A lone isoleucine sits among polar side chains on one face of a helix near the C-terminus of the target, the ribonuclease P protein component from the Patescibacteria group. The binder is a nanobody that lies across this helix and the neighbouring loops. All structures and binding outcomes described here are computed, and none has been measured.

Target sequence: MIPKDKRLISKKDFSRVFSKGRIFHGRGLSAKICRNSLEFSRFGLVISTKVSKKAVLRNKARRRLRSIVGRLLPSIKGNQDVAILARKEVLDMTFEQIETSTIHLLEKVGLLKSGDQP

Starting nanobody: QVQLQESGGGLVQAGGSLRLSCKASGIIKSYPHMTWYRQAPGKERELVALITSKKSYITVDSVKGRFTISRDNVQNTVYLEMNNLKPEDTAVYYCNAFDKESYQTYWGQGTQVTVSS

Here is the predicted structure of the unmutated complex.
Amino acid sequence: MIPKDKRLISKKDFSRVFSKGRIFHGRGLSAKICRNSLEFSRFGLVISTKVSKKAVLRNKARRRLRSIVGRLLPSIKGNQDVAILARKEVLDMTFEQIETSTIHLLEKVGLLKSGDQP
Amino acid sequence: QVQLQESGGGLVQAGGSLRLSCKASGIIKSYPHMTWYRQAPGKERELVALITSKKSYITVDSVKGRFTISRDNVQNTVYLEMNNLKPEDTAVYYCNAFDKESYQTYWGQGTQVTVSS
């Protein structure tokens, strides 16, 4: 899960990311990204009724994305507010397909740490 | 499409080391992510380590400092060097490749790693 202090929660913060953020596309997912003044990055997961009218399906997709982002946090650079927007395709993807798409998207936006790990 | 073949698994005592290999039939330079996953009995498959074509690394906290991932684009091979192995590392280890152009992923057959106490 994503720790509470690393979640994009407030309406103001979401609005700033949506209005000023730069958008990047991947399979089943898009990311809007905007610099913040924090030492860490924050993540908001957007799964609207346009993805599915069934709350069960939206909640399943949200749970999968929270798990994926939460595990990747140690490998993610700071200073960015990120809204991850799901598209309908995500409902037809396996967990591992969503995971690899998320990683590809994070690399595309320049958020993955590089170099050797201890 | 690429075919992946894992090797290097086996039985090892706790504290020991193994080196897993994942040989690809295609050119791995074309795959921006090469990943090791593992699945322990009764558990869901989980990410262990990932390496990108630009040599960025991801390792999960449970193996950080003990496992190292690398890739050899000439041999079309990805390695997982596993040190200081623990019984909780016991699992089937799977290699995975992601193709950013087709968005397809490819899996190997898996290799068993068993760590005895």

Residues are numbered sequentially along each chain, not by an antibody scheme. The isoleucine is the target's I103, and every mutation is in the binder.

## Round 1: Y57→H

The binder's Y57, in CDR2, rests against G115 and Q117 in the target's C-terminal tail. Given Y57→H, the variant is expected to fall short of the starting design in binding the target. The model finds no reliable pose, so the contacts offer no explanation.

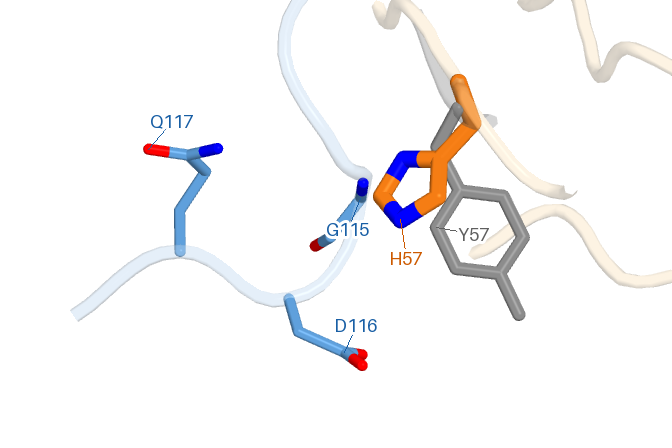
Y57→H near target G115, D116 and Q117, with the old side chain gray, the new one orange and the target's residues blue. Here and below, any dashes link polar atoms that lie close in one sampled model; only those that persist from model to model count as bonds in the text.

## Round 2: Y103→M

In CDR3, Y103 lies against target G26 and R27, with a backbone hydrogen bond to R27. The predicted interaction between the target and the Y103→M variant is essentially unaffected. Methionine keeps only the packing against R27, but its long, flexible chain may be an adequate substitute for the ring. The starting design remains the current lead.

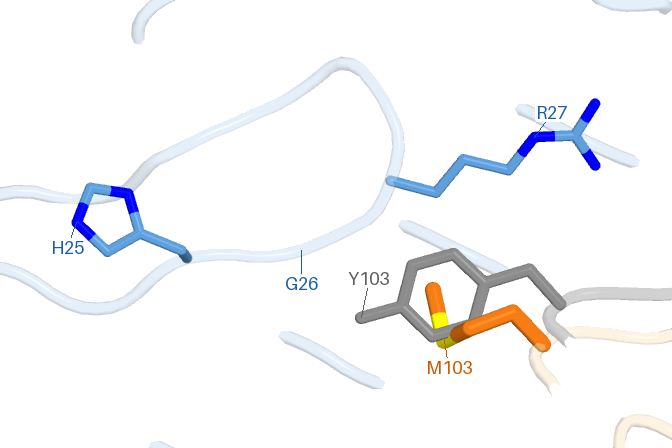
Y103→M beside target H25, G26 and R27.

## Round 3: T52→D

T52, in CDR2, touches the target's E107 and hydrogen-bonds to it. The T52→D mutation greatly weakens predicted affinity. No dependable pose emerges, although repulsion between neighbouring carboxylates is a plausible cause.

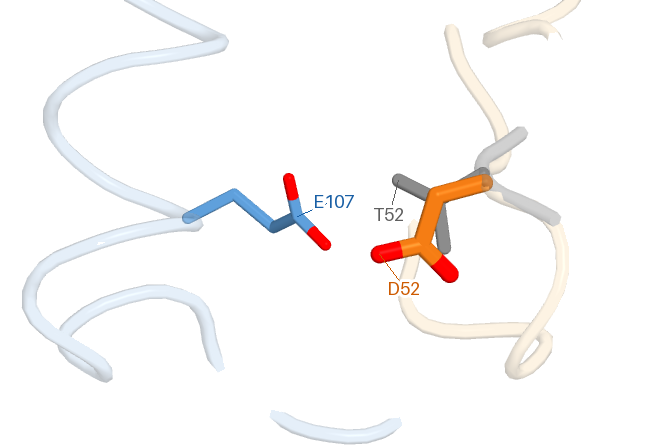
T52→D beside target E107.

## Round 4: T105→M

T105, in CDR3, only grazes Q97 and T100 on the target helix. Modelled engagement of the target by the T105→M variant intensifies. Methionine settles against E96 and Q97, probably because it is long enough to cover the aliphatic parts of their side chains. This variant becomes the current lead.

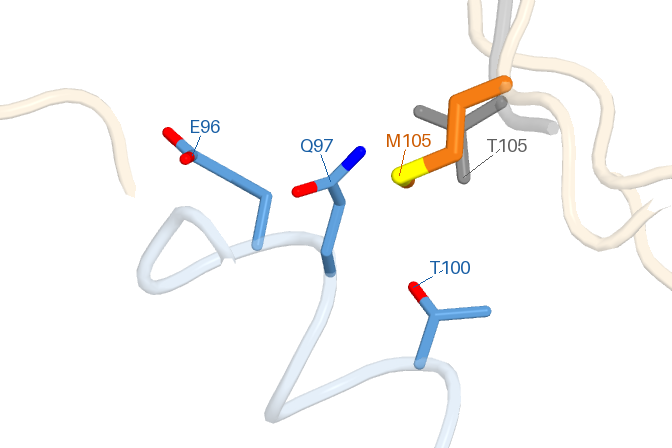
T105→M beside target E96, Q97 and T100.

## Round 5: Y57→R

In the new lead, Y57 contacts the target's G115. Given Y57→R, the variant is expected to surpass the current lead. Arginine merely brushes G115 and D116, while the binder's H33 gains a hydrogen bond to target H104 and the binder's K100 leaves that residue. Attraction to the acidic D116 may contribute, though no salt bridge appears. The lead now carries Y57→R/T105→M.

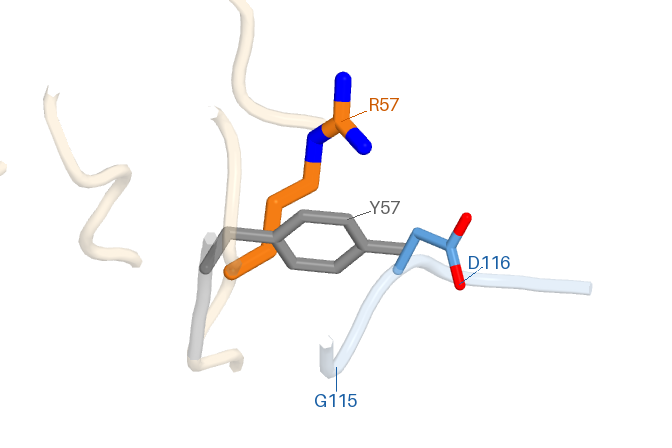
Y57→R beside target G115 and D116.

## Round 6: Y103→F

The binder's Y103 now touches target R27 and H104. With Y103→F, the predicted interaction suffers. Phenylalanine lies against G26 and R27 and no longer contacts H104. A ring without its hydroxyl may be less suited to these polar surroundings.

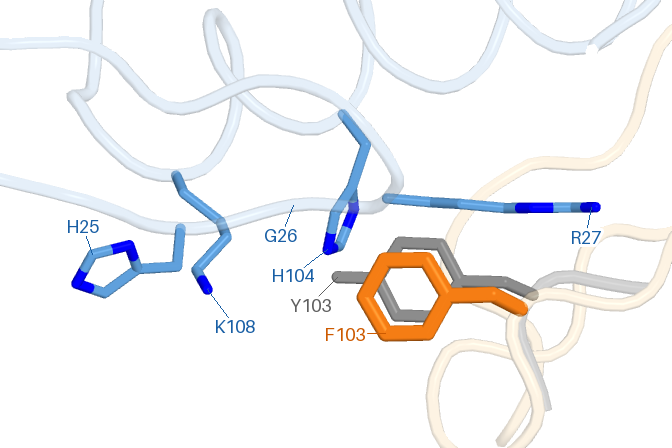
Y103→F among target H25, G26, R27, H104 and K108.

## Round 7: F98→N

F98, in CDR3, covers T100 and H104 on the target helix. The F98→N mutation sharply lowers predicted affinity. Asparagine reaches only T100, and the binder's H33 also loses its hydrogen bond to H104. A small amide probably cannot replace the broad nonpolar face of the ring.

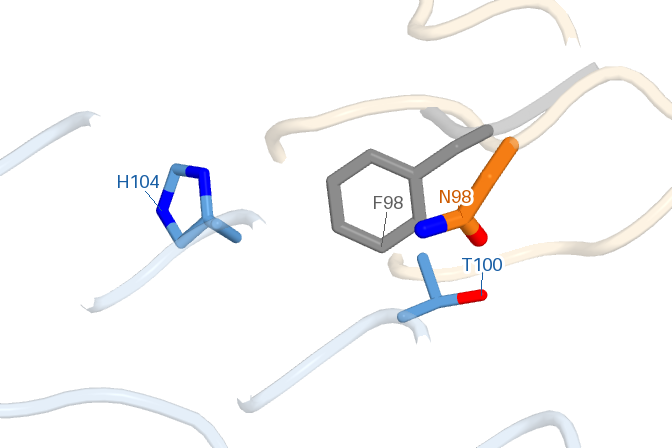
F98→N beside target T100 and H104.

## Round 8: S56→I

S56, in CDR2, makes glancing contact with target K113 and S114. Computed engagement by the S56→I variant persists about unchanged. Isoleucine finds the target's L112, but this nonpolar contact may only offset the loss of a hydroxyl. The mutation is not carried forward.

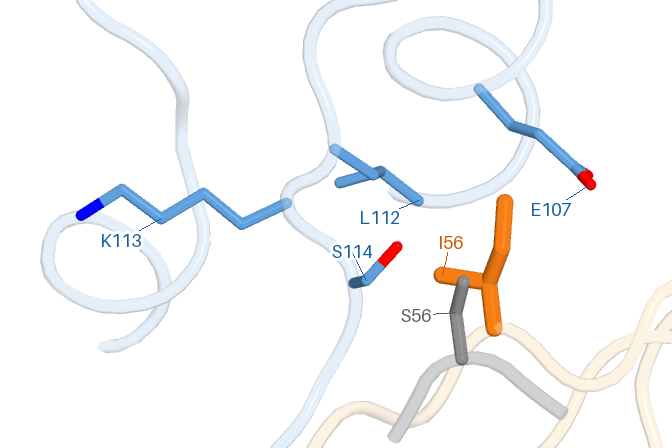
S56→I among target E107, L112, K113 and S114.

## Round 9: Y103→V

The binder's Y103 still spans target R27 and H104. Given Y103→V, the variant is expected to fall far short of the current lead. Valine retains only R27, as methionine did, so the contacts alone do not explain the gap. Its short, branched chain probably covers less of the arginine and may constrain the loop.

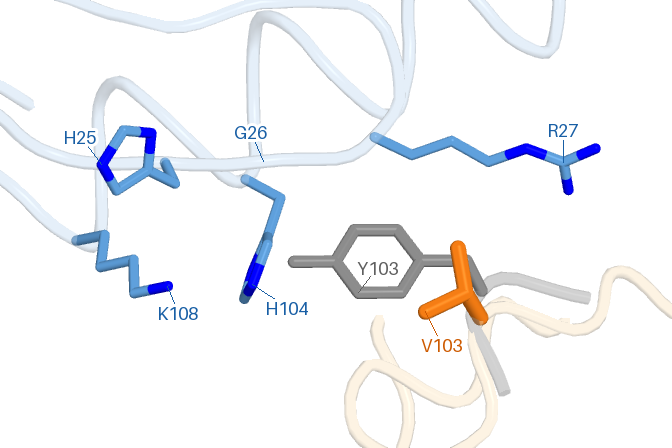
Y103→V among target H25, G26, R27, H104 and K108.

## Round 10: S56→Y

S56 remains at the fringe of target K113 and S114. The modelled interaction between the target and the S56→Y variant suffers. Tyrosine reaches E107 and S114, but the hydrogen bond from binder H33 to target H104 disappears. The ring, bulkier than the tolerated isoleucine, may shift the nanobody on the helix.

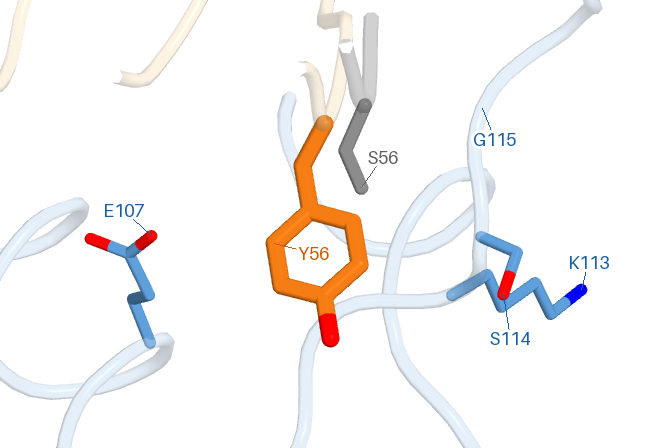
S56→Y among target E107, K113, S114 and G115.

## Round 11: H33→L

H33, in CDR1, sits against the target's H104 and hydrogen-bonds to it. The H33→L mutation improves predicted affinity. Leucine spreads over T100, I103 and H104, while the binder's P32, K54 and R57 gain contact with target H104, E107 and G115, respectively. Nonpolar packing around the isoleucine appears to be worth more than the lost hydrogen bond. The current lead becomes H33→L/Y57→R/T105→M.

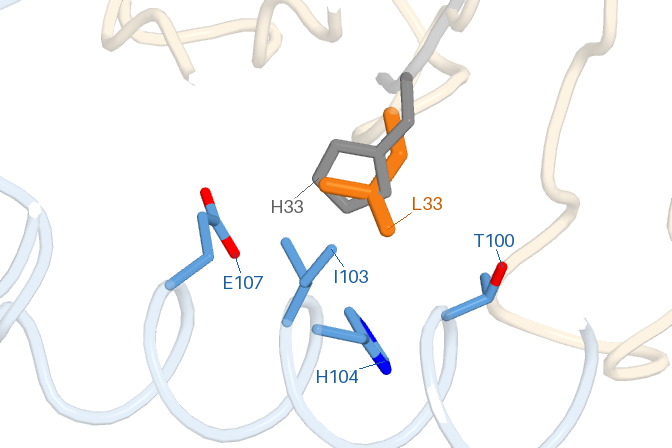
H33→L beside target T100, I103, H104 and E107.

## Round 12: I58→S

I58, in CDR2, nestles against the target's L72, I103 and L112. Predicted engagement by the I58→S variant wanes markedly. Serine forms a hydrogen bond to target S75 but gives up the hydrophobic cluster, which is probably left poorly covered.

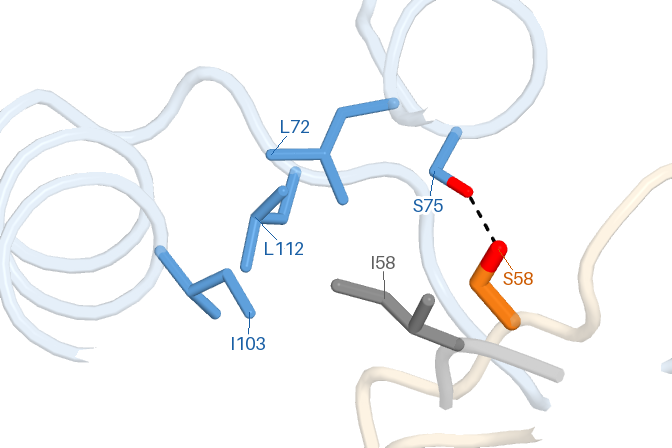
I58→S among target L72, S75, I103 and L112.

## Round 13: R57→T

The binder's R57 leans on target G115. Given R57→T, the variant is expected to bind far more weakly than the current lead. Threonine scarcely reaches G115, and the binder's P32 and K54 lose their contacts with the helix. Both the length and the charge of arginine are gone, and either could matter.

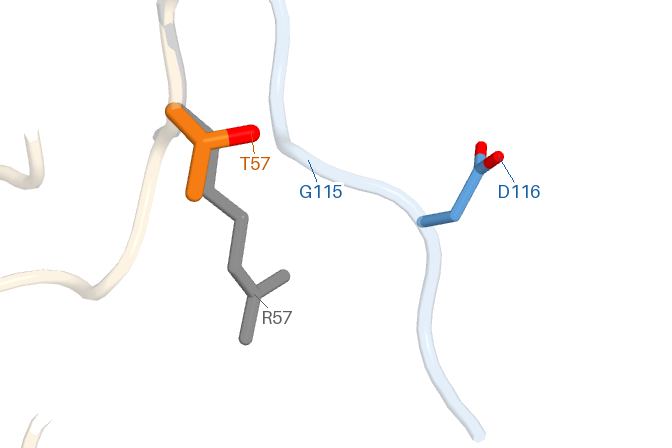
R57→T beside target G115 and D116.

## Round 14: Y103→F

In a lead that now includes L33, the binder's Y103 lies along target G26 and R27. With Y103→F in this background, the predicted interaction suffers severely. Phenylalanine keeps only R27, and contacts from binder K54 to target E107 and from binder I58 to target I103 are lost. The hydroxyl may help seat the ring, although it makes no modelled hydrogen bond and methionine managed without it in the starting design.

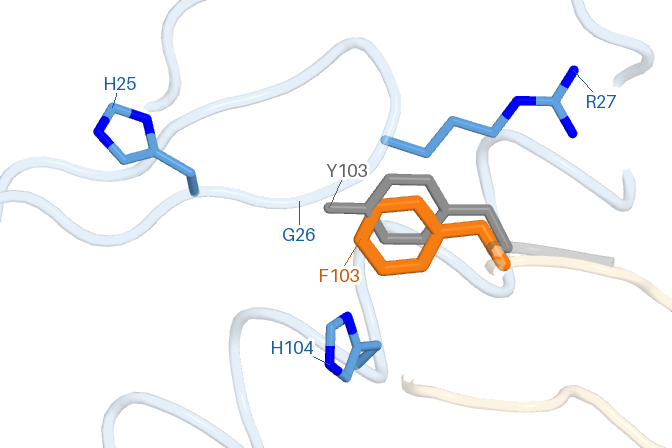
Y103→F beside target H25, G26, R27 and H104.

## Round 15: I58→M

I58 still occupies the patch formed by target L72, I103 and L112. The I58→M mutation greatly weakens predicted affinity. Methionine lies against S75 instead, and the salt bridge from binder R45 to target E96 breaks. Since serine also leaves the patch, the compact, branched shape of isoleucine seems to matter along with its hydrophobicity.

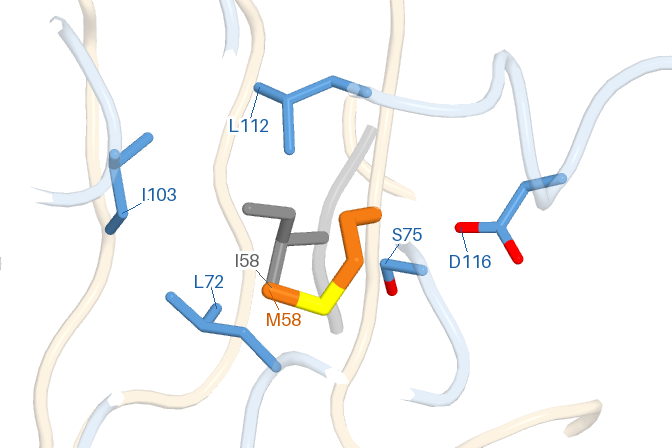
I58→M among target L72, S75, I103, L112 and D116.

## Round 16: S56→G

In the current lead, S56 hydrogen-bonds to the backbone of target K113. Modelled engagement by the S56→G variant wanes. Glycine only skims K113 and G115. It loses the hydrogen bond without offering the packing that isoleucine did, and it may also loosen CDR2.

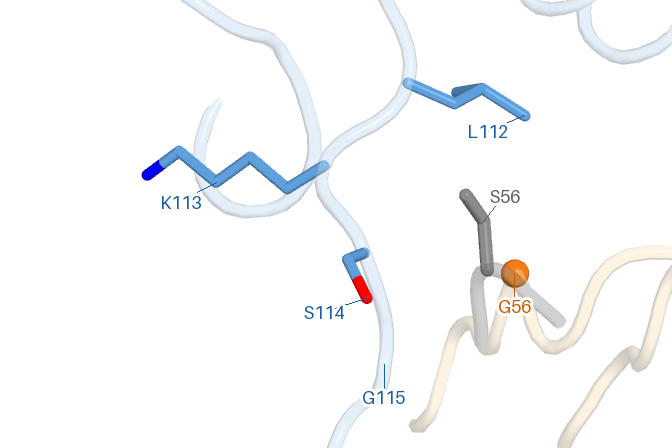
S56→G beside target L112, K113, S114 and G115.

## Round 17: R57→H

R57 continues to rest on the target's G115. Given R57→H, the variant is expected to fall short of the current lead. Histidine keeps G115 and adds a hydrogen bond to Q117, but the adjacent binder residue I58 slips off target I103 and L112, and binder K54 leaves target E107. A bond to the tail apparently does not repay these losses.

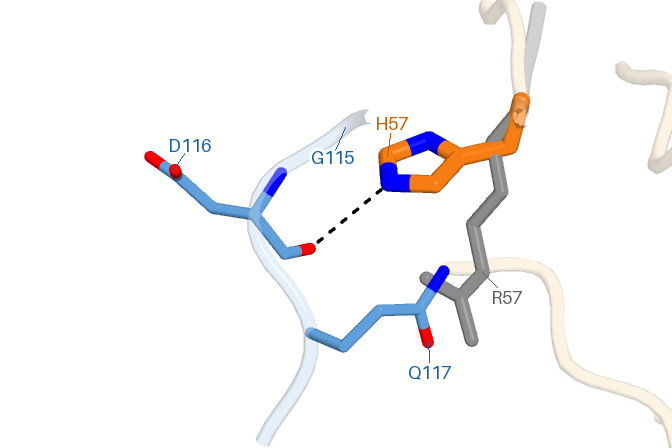
R57→H beside target G115, D116 and Q117.

## What the target asks of a binder

The best design overall is H33→L/Y57→R/T105→M. It is predicted to bind far better than the starting nanobody, and its interface is modelled with confidence.

Final sequence: QVQLQESGGGLVQAGGSLRLSCKASGIIKSYPLMTWYRQAPGKERELVALITSKKSRITVDSVKGRFTISRDNVQNTVYLEMNNLKPEDTAVYYCNAFDKESYQMYWGQGTQVTVSS

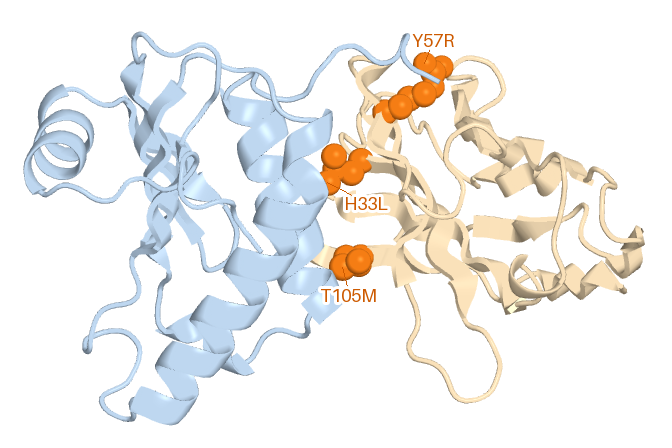
The final complex, with the target pale blue, the binder pale orange and the side chains that differ from the start as orange spheres.

The predictions favor nonpolar cover for the target helix, despite its many polar residues. The binder's L33 and F98 cover T100 and H104, with L33 also reaching I103, and the binder's M105 extends the packing to E96 and Q97. Binder position 58 calls for isoleucine, which fits the target's L72, I103 and L112 as neither serine nor methionine does.

Around this core, the models favor polar and positive partners. The binder's R45 and K54 form salt bridges with target E96 and E107, though neither was mutated, and arginine is the best residue tried at binder position 57, near the acidic D116 of the target's tail. Serine at binder position 56 bonds to the tail's backbone, with isoleucine tolerated in an earlier lead. Binder position 103 favors tyrosine against target G26 and R27, with methionine the only comparable substitute tried.

The predictions argue against an acid facing the target's E107, small polar side chains at binder positions 58 and 98, histidine or threonine at 57, glycine or tyrosine at 56, and valine or phenylalanine at 103. They also disfavor gaining a peripheral hydrogen bond at the expense of packing around the target's I103.